Biochemist: The target is an EthD domain-containing protein from Alphaproteobacteria. Its sequence is MFKAIILLKRRDDLPEAQFRDWWLSGHAPLVRQLPGLRKAVFNLLHEAPYDGVSELWFDSQADFEAAYATEAGKAVAADTLAHVSARIRMLAEEHVIVGA

The starting binder is an antibody Fv, numbered sequentially along each chain: VH: QVQLQQSDAELVKPGASVKISCKASGYNFTYSEFHWVKQKPEQGLEWIGYISLKYGLTKYNEKFKGKATLTADKSSSTAYMQLNSLTSEDSAVYFCKMNNLDYWGQGTTLTVSS VL: DIVMTQSQKFMSTSLGNRVSVTCKASQNISDFLAWFQQKPGQSPKTLIYSASTRASGVPDRFTGSGSGTDFTLTINNVQSEDLAEYFCQQLQNFPFTFGGGTKLEIK

Folding the sequences together gives this model.
């Protein structure tokens, strides 16, 4: 399983409450349309240099790249860039230490 | 189809005010920001500011504070830009655009002439 | 304000050639840069955002590269419909400033 971790910092003109509303109510529906997406988690950060962290699971890195090349993926990316002052994408190898 | 339709060209005298509109259709614009851009021949493009549709948040380029006032009507998905105390320096084409979509209005030509 | 500089105001080329349009930021803007195409008498159209990501419907022959302060738009296999002016815009900090433009002519 492939995992992408995406750190987001809101624009300084966008209040925190409005960033949360956009991210969870406006942006999340776009993310649900990504083809091949197996799981997605949005983490709201507290007392941190970033405002949010999203975790996206795909079967492979190729599937992740293919999803972002589609019209749905381009819409997700464009919407993100319109609302943030920083965005960092990290590719992750997940090792589960304790299962559910 | 996503479309941004701007109001017609204006010919006005110095000292007057105008209000340019930008009506958006074909998408859910709830979380969208309407950005405004000025284009003069030989002087390029200048970013004026934005207004958010849902929140009414505004941000202005300091150069245009006092010159431009941005408003929006959520029910009609329409943004407005009012330009005050017009001079010949305000003669330009004005565009609206969406920051989270690849769409620009057709432009509104403003001519300020005595 | 962040100054965006496009050092070449005019460029001429022939069909099928490769051309590069450059844009330099006065400070680090990471990858918060977009490229626009404006054909005579038309509104601008987004070609590239995030420095290197092609917008919807943009042909593969348009590529963007760079990060930080130095950015390049490359047009491979230039076509007649590429006759236009090309602008960069930074989206890192307000005000969101544009480059002065580069007009591409095709012989």
């Amino acid at each position: 399983m492939f995992k992408a971790i995406i750190l987001l910092k809101r624009r300084d003109d966008l209040p925190e409450a409005q960033f949360r509303d956009w991210w969870l109510s406006g942006h999340a529906p776009l993310v649900r349309q990504l083809p091949g997406l197996r799981k997605a988690v949005f983490n709201l950060l507290h007392e941190a240099p970033y405002d949010g962290v999203s975790e996206l699971w795909f079967d492979s890195q190729a599937d992740f790249e293919a999803a972002y090349a589609t019209e749905a993926g381009k819409a997700v990316a464009a919407d993100t860039l319109a609302h943030v002052s920083a965005r960092i994408r990290m590719l992750a190898e997940e090792h589960v230490i304790v299962g559910a | 189809q996503v479309q941004l339709q701007q109001s017609d060209a204006e010919l006005v005298k110095p000292g007057a005010s105008v209000k340019i509109s930008c009506k958006a259709s074909g998408y859910n614009f709830t979380y969208s920001e309407f950005h405004w851009v000025k284009q003069k021949p030989e002087q390029g493009l200048e970013w004026i500011g934005y207004i958010s549709l849902k929140y009414g948040l505004t941000k202005y380029n300091e150069k245009f504070k006092g010159k431009a006032t941005l408003t929006a009507d959520k029910s009609s998905s329409t943004a407005y830009m009012q330009l005050n105390s017009l001079t010949s320096e305000d003669s330009a084409v004005y565009f609206c655009k969406m920051n989270n979509l690849d769409y620009w209005g057709q432009g509104t030509t403003l001519t300020v002439s005595s | 304000d962040i100054v965006m500089t496009q050092s070449q105001k005019f460029m001429s080329t022939s069909l099928g050639n490769r051309v590069s349009v450059t844009c330099k930021a006065s400070q680090n803007i990471s990858d918060f840069l977009a490229w626009f195409q404006q054909k005579p008498g038309q509104s601008p159209k987004t070609l590239i955002y995030s420095a290197s990501t092609r917008a919807s419907g943009v042909p593969d022959r348009f590529t963007g590269s760079g990060s930080g302060t130095d950015f390049t738009l490359t047009i491979n296999n230039v076509q007649s419909e590429d006759l236009a002016e090309y602008f960069c815009q930074q989206l890192q900090n307000f005000p969101f400033t544009f480059g002065g433009g580069t007009k591409l002519e095709i012989k």

Where is the site?

Structural biologist: It spans two helical stretches, Q18 to L30 and E71 to H83, a loop around R11 and D13, and a strand carrying R87 and R89. Every structure and binding outcome here comes from computation, not experiment. Each variant is compared with the best design so far, the reference.

Biochemist: What happens to binding with heavy-chain E33Y and light-chain S30N?

Structural biologist: It is predicted to deteriorate sharply, and no reliable complex emerges. Heavy-chain E33 forms a salt bridge with target R11, which neutral tyrosine cannot keep. Light-chain S30 has no lasting contact, so I suspect the lost bridge, though this pair cannot establish that.

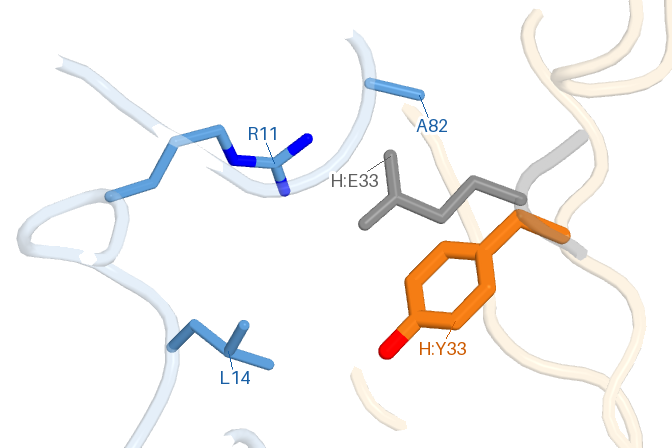
Heavy-chain E33Y is overlaid on the reference pose, old side chain gray and new orange, with target R11, L14 and A82 in blue. In every panel, a dashed line is a polar contact in that particular model; the text goes by what most predictions agree on, which may be fewer bonds.

Biochemist: A colleague thinks heavy-chain Y55D with N100D binds more poorly than the reference. Is that so?

Structural biologist: Yes, far more poorly by prediction, with no dependable pose. Y55 lies against target Q18 and D21 and hydrogen-bonds to D21, while N100 hydrogen-bonds to target D79. Each replacement would put a carboxylate beside another, so repulsion is plausible at both.

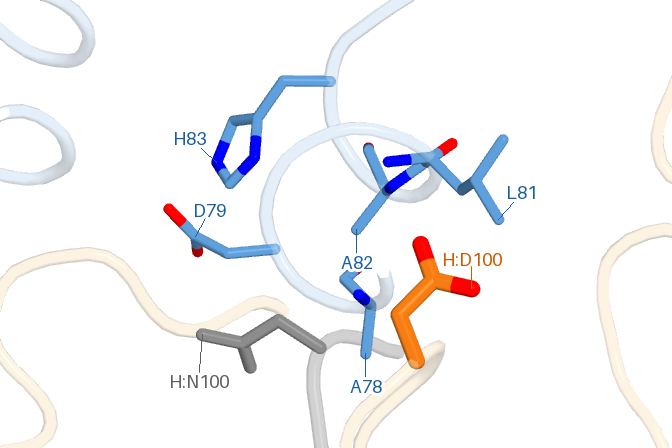
Heavy-chain N100D is overlaid on the reference pose near target A78, D79 and H83.

Biochemist: Do heavy-chain K54A and light-chain D31Y disrupt association?

Structural biologist: Yes, the predicted disruption is severe, leaving the placement uncertain. Heavy-chain K54 pairs with target D21, and light-chain D31 with target R87. Two salt bridges go at once, so their costs cannot be separated.

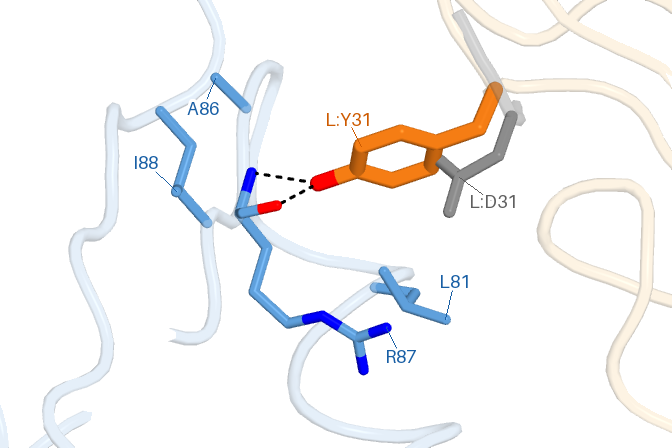
Light-chain D31Y is shown with target L81, A86 and R87.

Biochemist: Stronger or weaker with heavy-chain Y31N and light-chain A55Y?

Structural biologist: Much weaker in the model, without a credible pose. Heavy-chain Y31 rests against target D21, W22, S25 and G26, and hydrogen-bonds to D21 and, through backbone, H83. Asparagine probably cannot cover that surface. Light-chain A55 only grazes target K74, and tyrosine might crowd it.

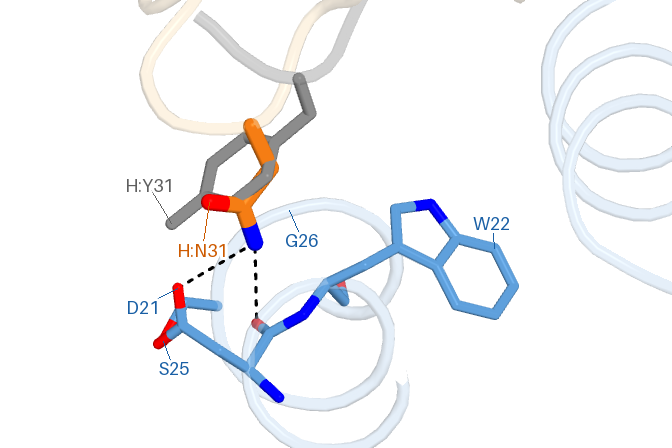
Heavy-chain Y31N is shown with target D21, W22, S25 and G26.

Biochemist: How does binding respond to heavy-chain S52Y?

Structural biologist: It is predicted to improve, and this variant becomes the reference. Serine makes no stable contact, whereas tyrosine packs against target H83 and hydrogen-bonds to it. Heavy-chain Y55 also gains a hydrogen bond to the backbone of target W22. The longer side chain seems to span a gap, offering both a ring and a hydroxyl.

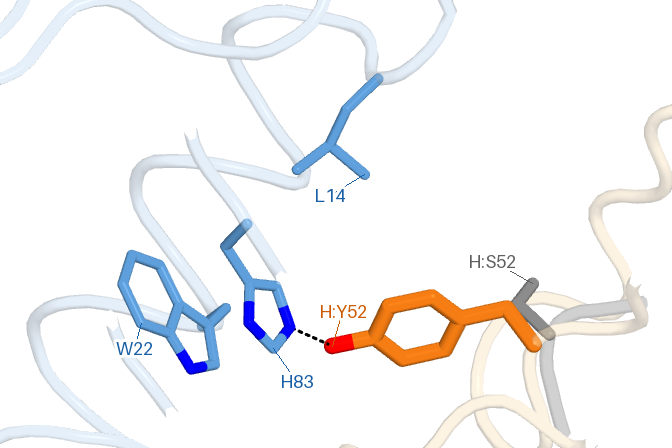
Heavy-chain S52Y is shown with target L14, W22 and H83.

Biochemist: Would my colleague be justified in expecting poorer binding from heavy-chain L57Y with N99V?

Structural biologist: Yes, the computed binding is much poorer. Both original residues merely brush the target. Y57 now packs against target P15 and Q18 and hydrogen-bonds to Q18, while V99 meets target A82. Heavy-chain Y52 and N100 gain packing too, although Y55 loses its bond to target W22. These mostly added contacts do not explain the decline.

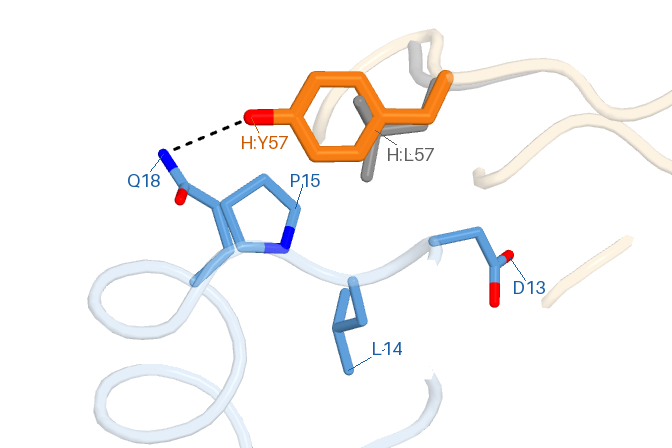
Heavy-chain L57Y is shown with target D13, L14, P15 and Q18.

Biochemist: Is association disrupted by heavy-chain Y27N with light-chain S56G?

Structural biologist: Yes, it is predicted to weaken, though less drastically. Glycine lacks the hydroxyl that bonds light-chain S56 to target E71, and heavy-chain position 27 loses its faint contact with target L30. The heavy-chain Y55 bond to target W22 and light-chain F94 packing against target R11 also go, while light-chain Y49 gains target A78. Either replacement could be responsible.

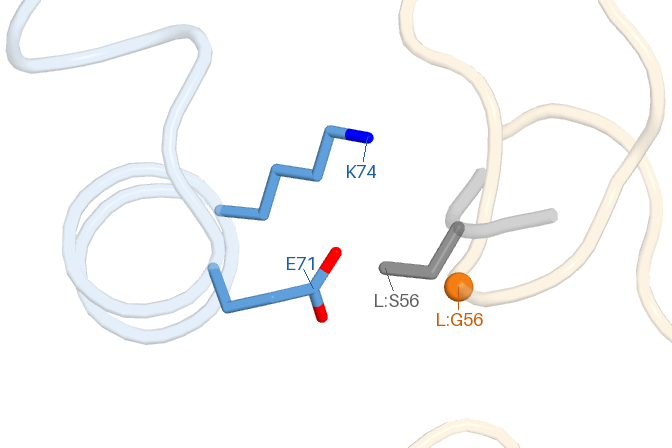
Light-chain S56G is shown with target E71 and K74.

Biochemist: Which word fits light-chain T53R, stronger or weaker?

Structural biologist: Weaker, by a wide predicted margin, and the complex is poorly defined. Threonine has no regular target contact to lose. Arginine would bring positive charge near target R89, but without a trustworthy pose, repulsion is only a guess.

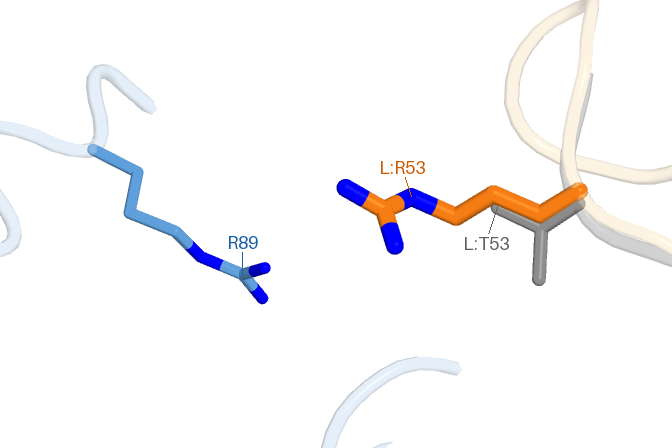
Light-chain T53R is overlaid on the reference pose near target R89.

Biochemist: What becomes of binding with heavy-chain K54D and light-chain F32L?

Structural biologist: It probably deteriorates greatly, as the model finds no convincing arrangement. Heavy-chain D54 would face target D21 with like charge in place of a salt bridge. Light-chain F32 covers target L81, V84, S85 and A86, a largely nonpolar patch that the smaller leucine may fill less well.

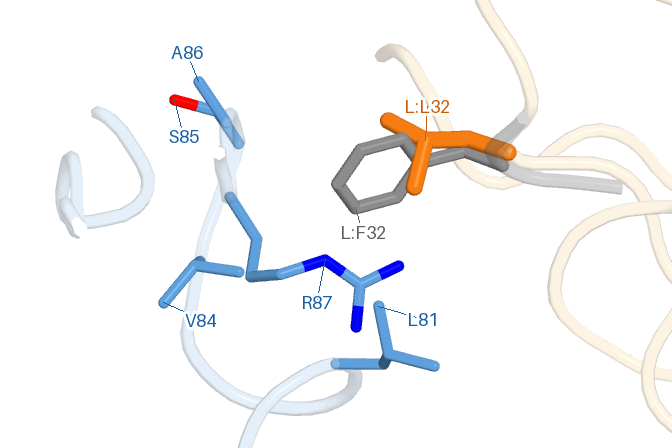
Light-chain F32L is overlaid on the reference pose near target L81, V84, S85 and A86.

Biochemist: My colleague expects heavy-chain K54L with N100L to bind less well. Do you agree?

Structural biologist: Yes, the prediction is far worse, with no settled pose. Leucine can supply neither K54's salt bridge to target D21 nor N100's hydrogen bond to target D79. Both acids would lose a polar partner, which may be costly where water is excluded.

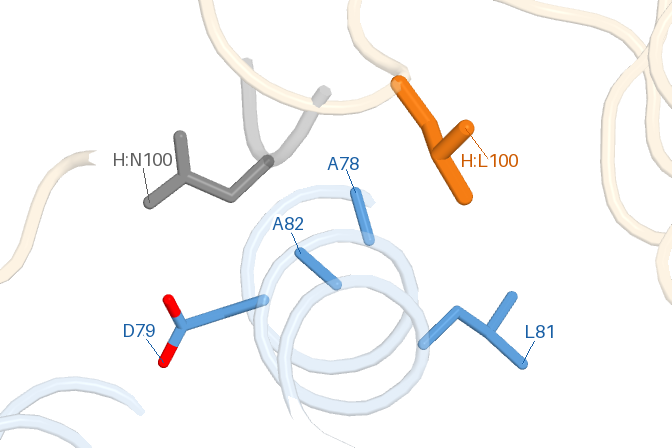
Heavy-chain N100L is overlaid on the reference pose near target A78, D79 and L81.

Biochemist: Does light-chain T53R together with F94L disrupt association?

Structural biologist: No, association is predicted to improve, and both replacements enter the reference. F94 contacts target R11 and D13, whereas L94 keeps only D13. Heavy-chain Y52 gains packing with target L14, heavy-chain K59 with D13, and light-chain Q92 with S85, while heavy-chain Y55 loses its W22 bond.

Since T53R alone fares badly, F94L makes the difference in this background, perhaps by letting the loops settle closer. R53 sits near the like-charged target R89, and nothing shows that it helps.

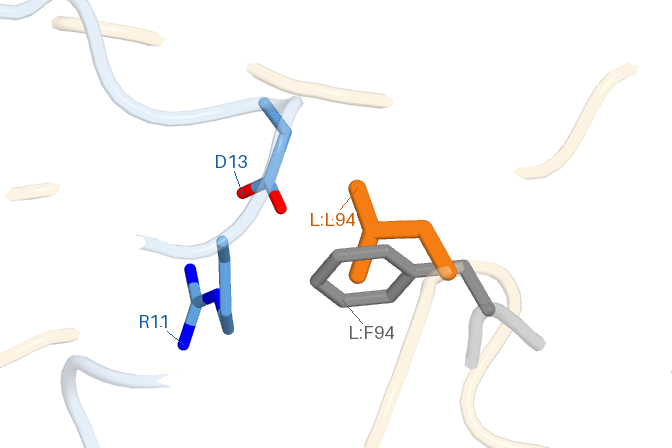
Light-chain F94L is shown with target R11 and D13.

Biochemist: Stronger or weaker for heavy-chain E33Y on its own?

Structural biologist: Far weaker, as modelled, with no reliable pose. This time the replacement is isolated. Glutamate lies near the like-charged target D13, yet its salt bridge to target R11 apparently outweighs that penalty. Tyrosine's bulk may also fit poorly.

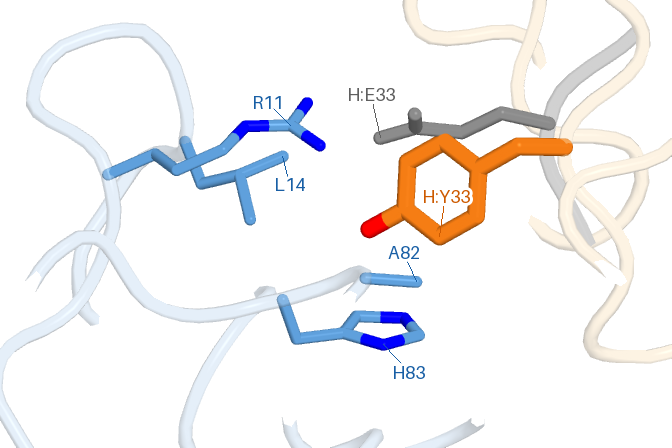
Heavy-chain E33Y is overlaid on the reference pose near target R11, L14 and H83.

Biochemist: What do heavy-chain F29S and light-chain N93Q do to binding?

Structural biologist: It is expected to fall steeply. Heavy-chain position 29 has no persistent target contact either way. Light-chain position 93 loses glancing contacts with target D12 and S85, and neighboring Q92 stops packing against S85. That hardly explains so large a drop. Phenylalanine at heavy-chain 29 commonly supports its loop from within, so the cause may be indirect.

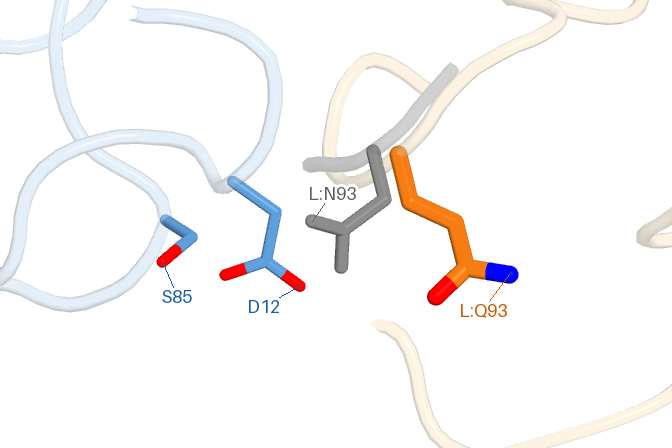
Light-chain N93Q is shown with target D12 and S85.

Biochemist: Is light-chain D31W a poorer binder, as my colleague supposes?

Structural biologist: Yes, much poorer in the prediction. Tryptophan packs against target L81 and R87 but gives up the R87 salt bridge. Light-chain F32 loses target L81, light-chain Q92 its packing with S85, and heavy-chain Y31 its bond to D21, although light-chain Y49 gains A78. A large ring seems a poor substitute for the charge pair, consistent with the earlier D31Y variant.

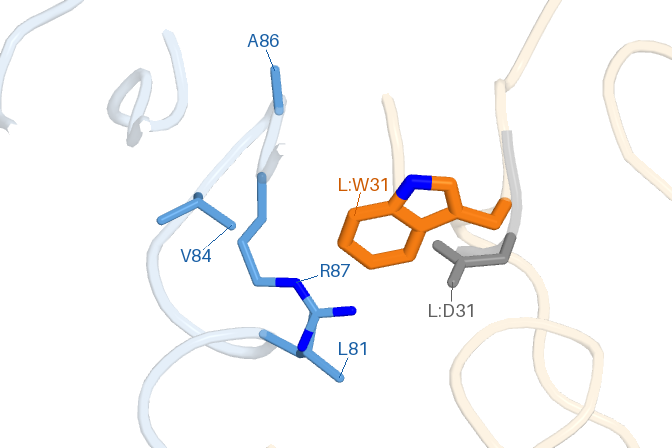
Light-chain D31W is shown with target L81, V84, A86 and R87.

Biochemist: Do heavy-chain Y27E and light-chain L94I disturb association?

Structural biologist: Yes, heavily, according to a model that cannot place the binder with confidence. Heavy-chain Y27 just reaches target L30, an unpromising neighbor for a charge. Isoleucine branches closer to the backbone than leucine, which might spoil the fit of light-chain 94 against target D13. Neither effect is isolated.

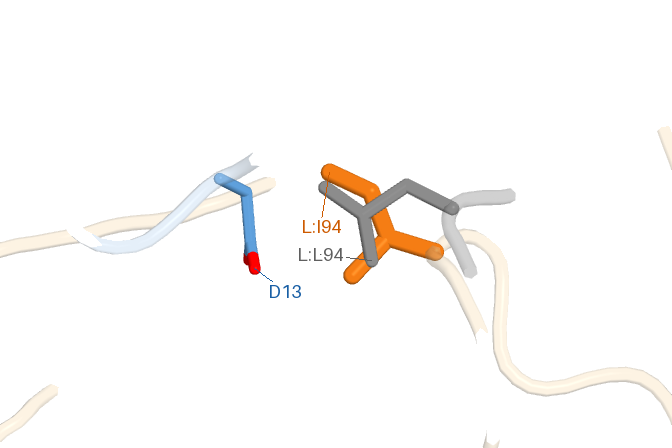
Light-chain L94I is shown with target D13.

Biochemist: And heavy-chain N100R with light-chain L94F, stronger or weaker?

Structural biologist: Predicted to be much weaker, with the pose unresolved. Arginine could in principle pair with target D79, but may be too long for the spot where asparagine hydrogen-bonds. L94F, beside target D13, also recreates the unfavorable light-chain combination of F94 and R53, so arginine at heavy-chain 100 cannot be singled out.

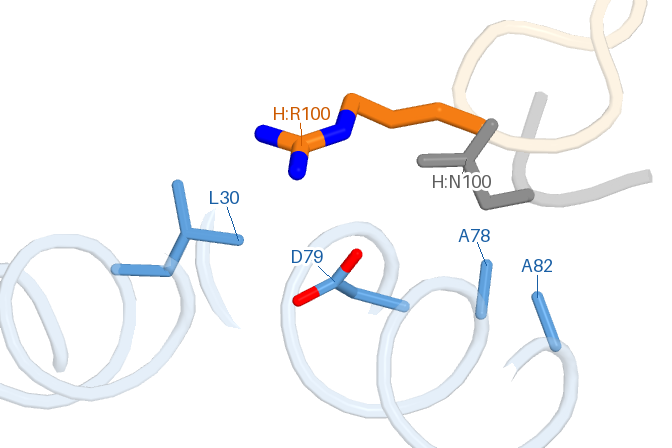
Heavy-chain N100R is overlaid on the reference pose near target L30, A78, D79 and A82.

Biochemist: What happens to binding with heavy-chain L101I and D102F?

Structural biologist: It is predicted to improve, and both are kept. Neither original residue holds a steady target contact, nor does I101, but F102 packs against target A78. Covering that small nonpolar side chain with a ring is a plausible explanation, though isoleucine could contribute by shaping the loop.

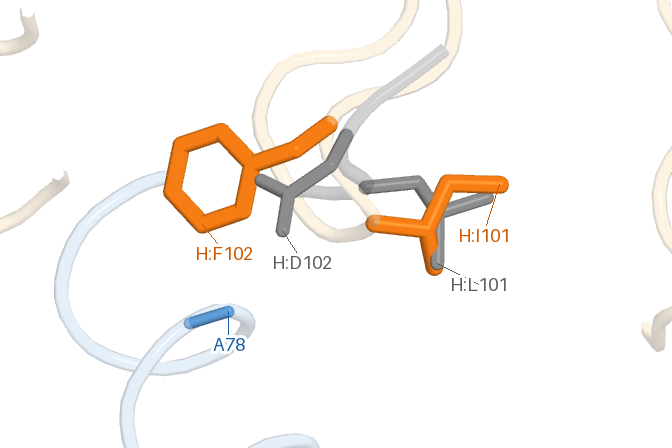
Heavy-chain L101I and D102F are shown with target A78.

Biochemist: Which design is best overall?

Structural biologist: That one, carrying heavy-chain S52Y, L101I and D102F with light-chain T53R and F94L. Its modelled interface is confident, and its predicted binding is far better than the starting design's. Its sequence is VH: QVQLQQSDAELVKPGASVKISCKASGYNFTYSEFHWVKQKPEQGLEWIGYIYLKYGLTKYNEKFKGKATLTADKSSSTAYMQLNSLTSEDSAVYFCKMNNIFYWGQGTTLTVSS VL: DIVMTQSQKFMSTSLGNRVSVTCKASQNISDFLAWFQQKPGQSPKTLIYSASRRASGVPDRFTGSGSGTDFTLTINNVQSEDLAEYFCQQLQNLPFTFGGGTKLEIK

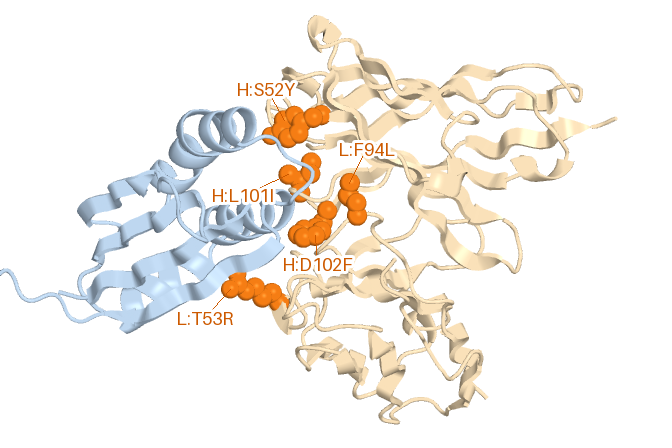
The whole final complex is shown with the target pale blue, the binder pale orange, and side chains that differ from the start as orange spheres.

Biochemist: So what does this target want from a binder?

Structural biologist: The predictions favor matched charges, most clearly acids at heavy-chain 33 for target R11 and light-chain 31 for target R87. On evidence from paired replacements, they also favor heavy-chain K54 for target D21, heavy-chain N100 for D79, and light-chain S56 for E71.

Aromatic rings supply much of the packing: heavy-chain Y31 and Y55 along the helix around target D21, heavy-chain Y52 at target H83 and L14, heavy-chain F102 at target A78, and light-chain F32 over the patch from target L81 to A86. At light-chain 94, beside target D13, leucine is preferred to phenylalanine, at least alongside R53.

The predictions argue against trading salt bridges for bulky rings, placing acids opposite target D21 or D79, and assuming that extra contacts always help or that residues outside the interface are free to change.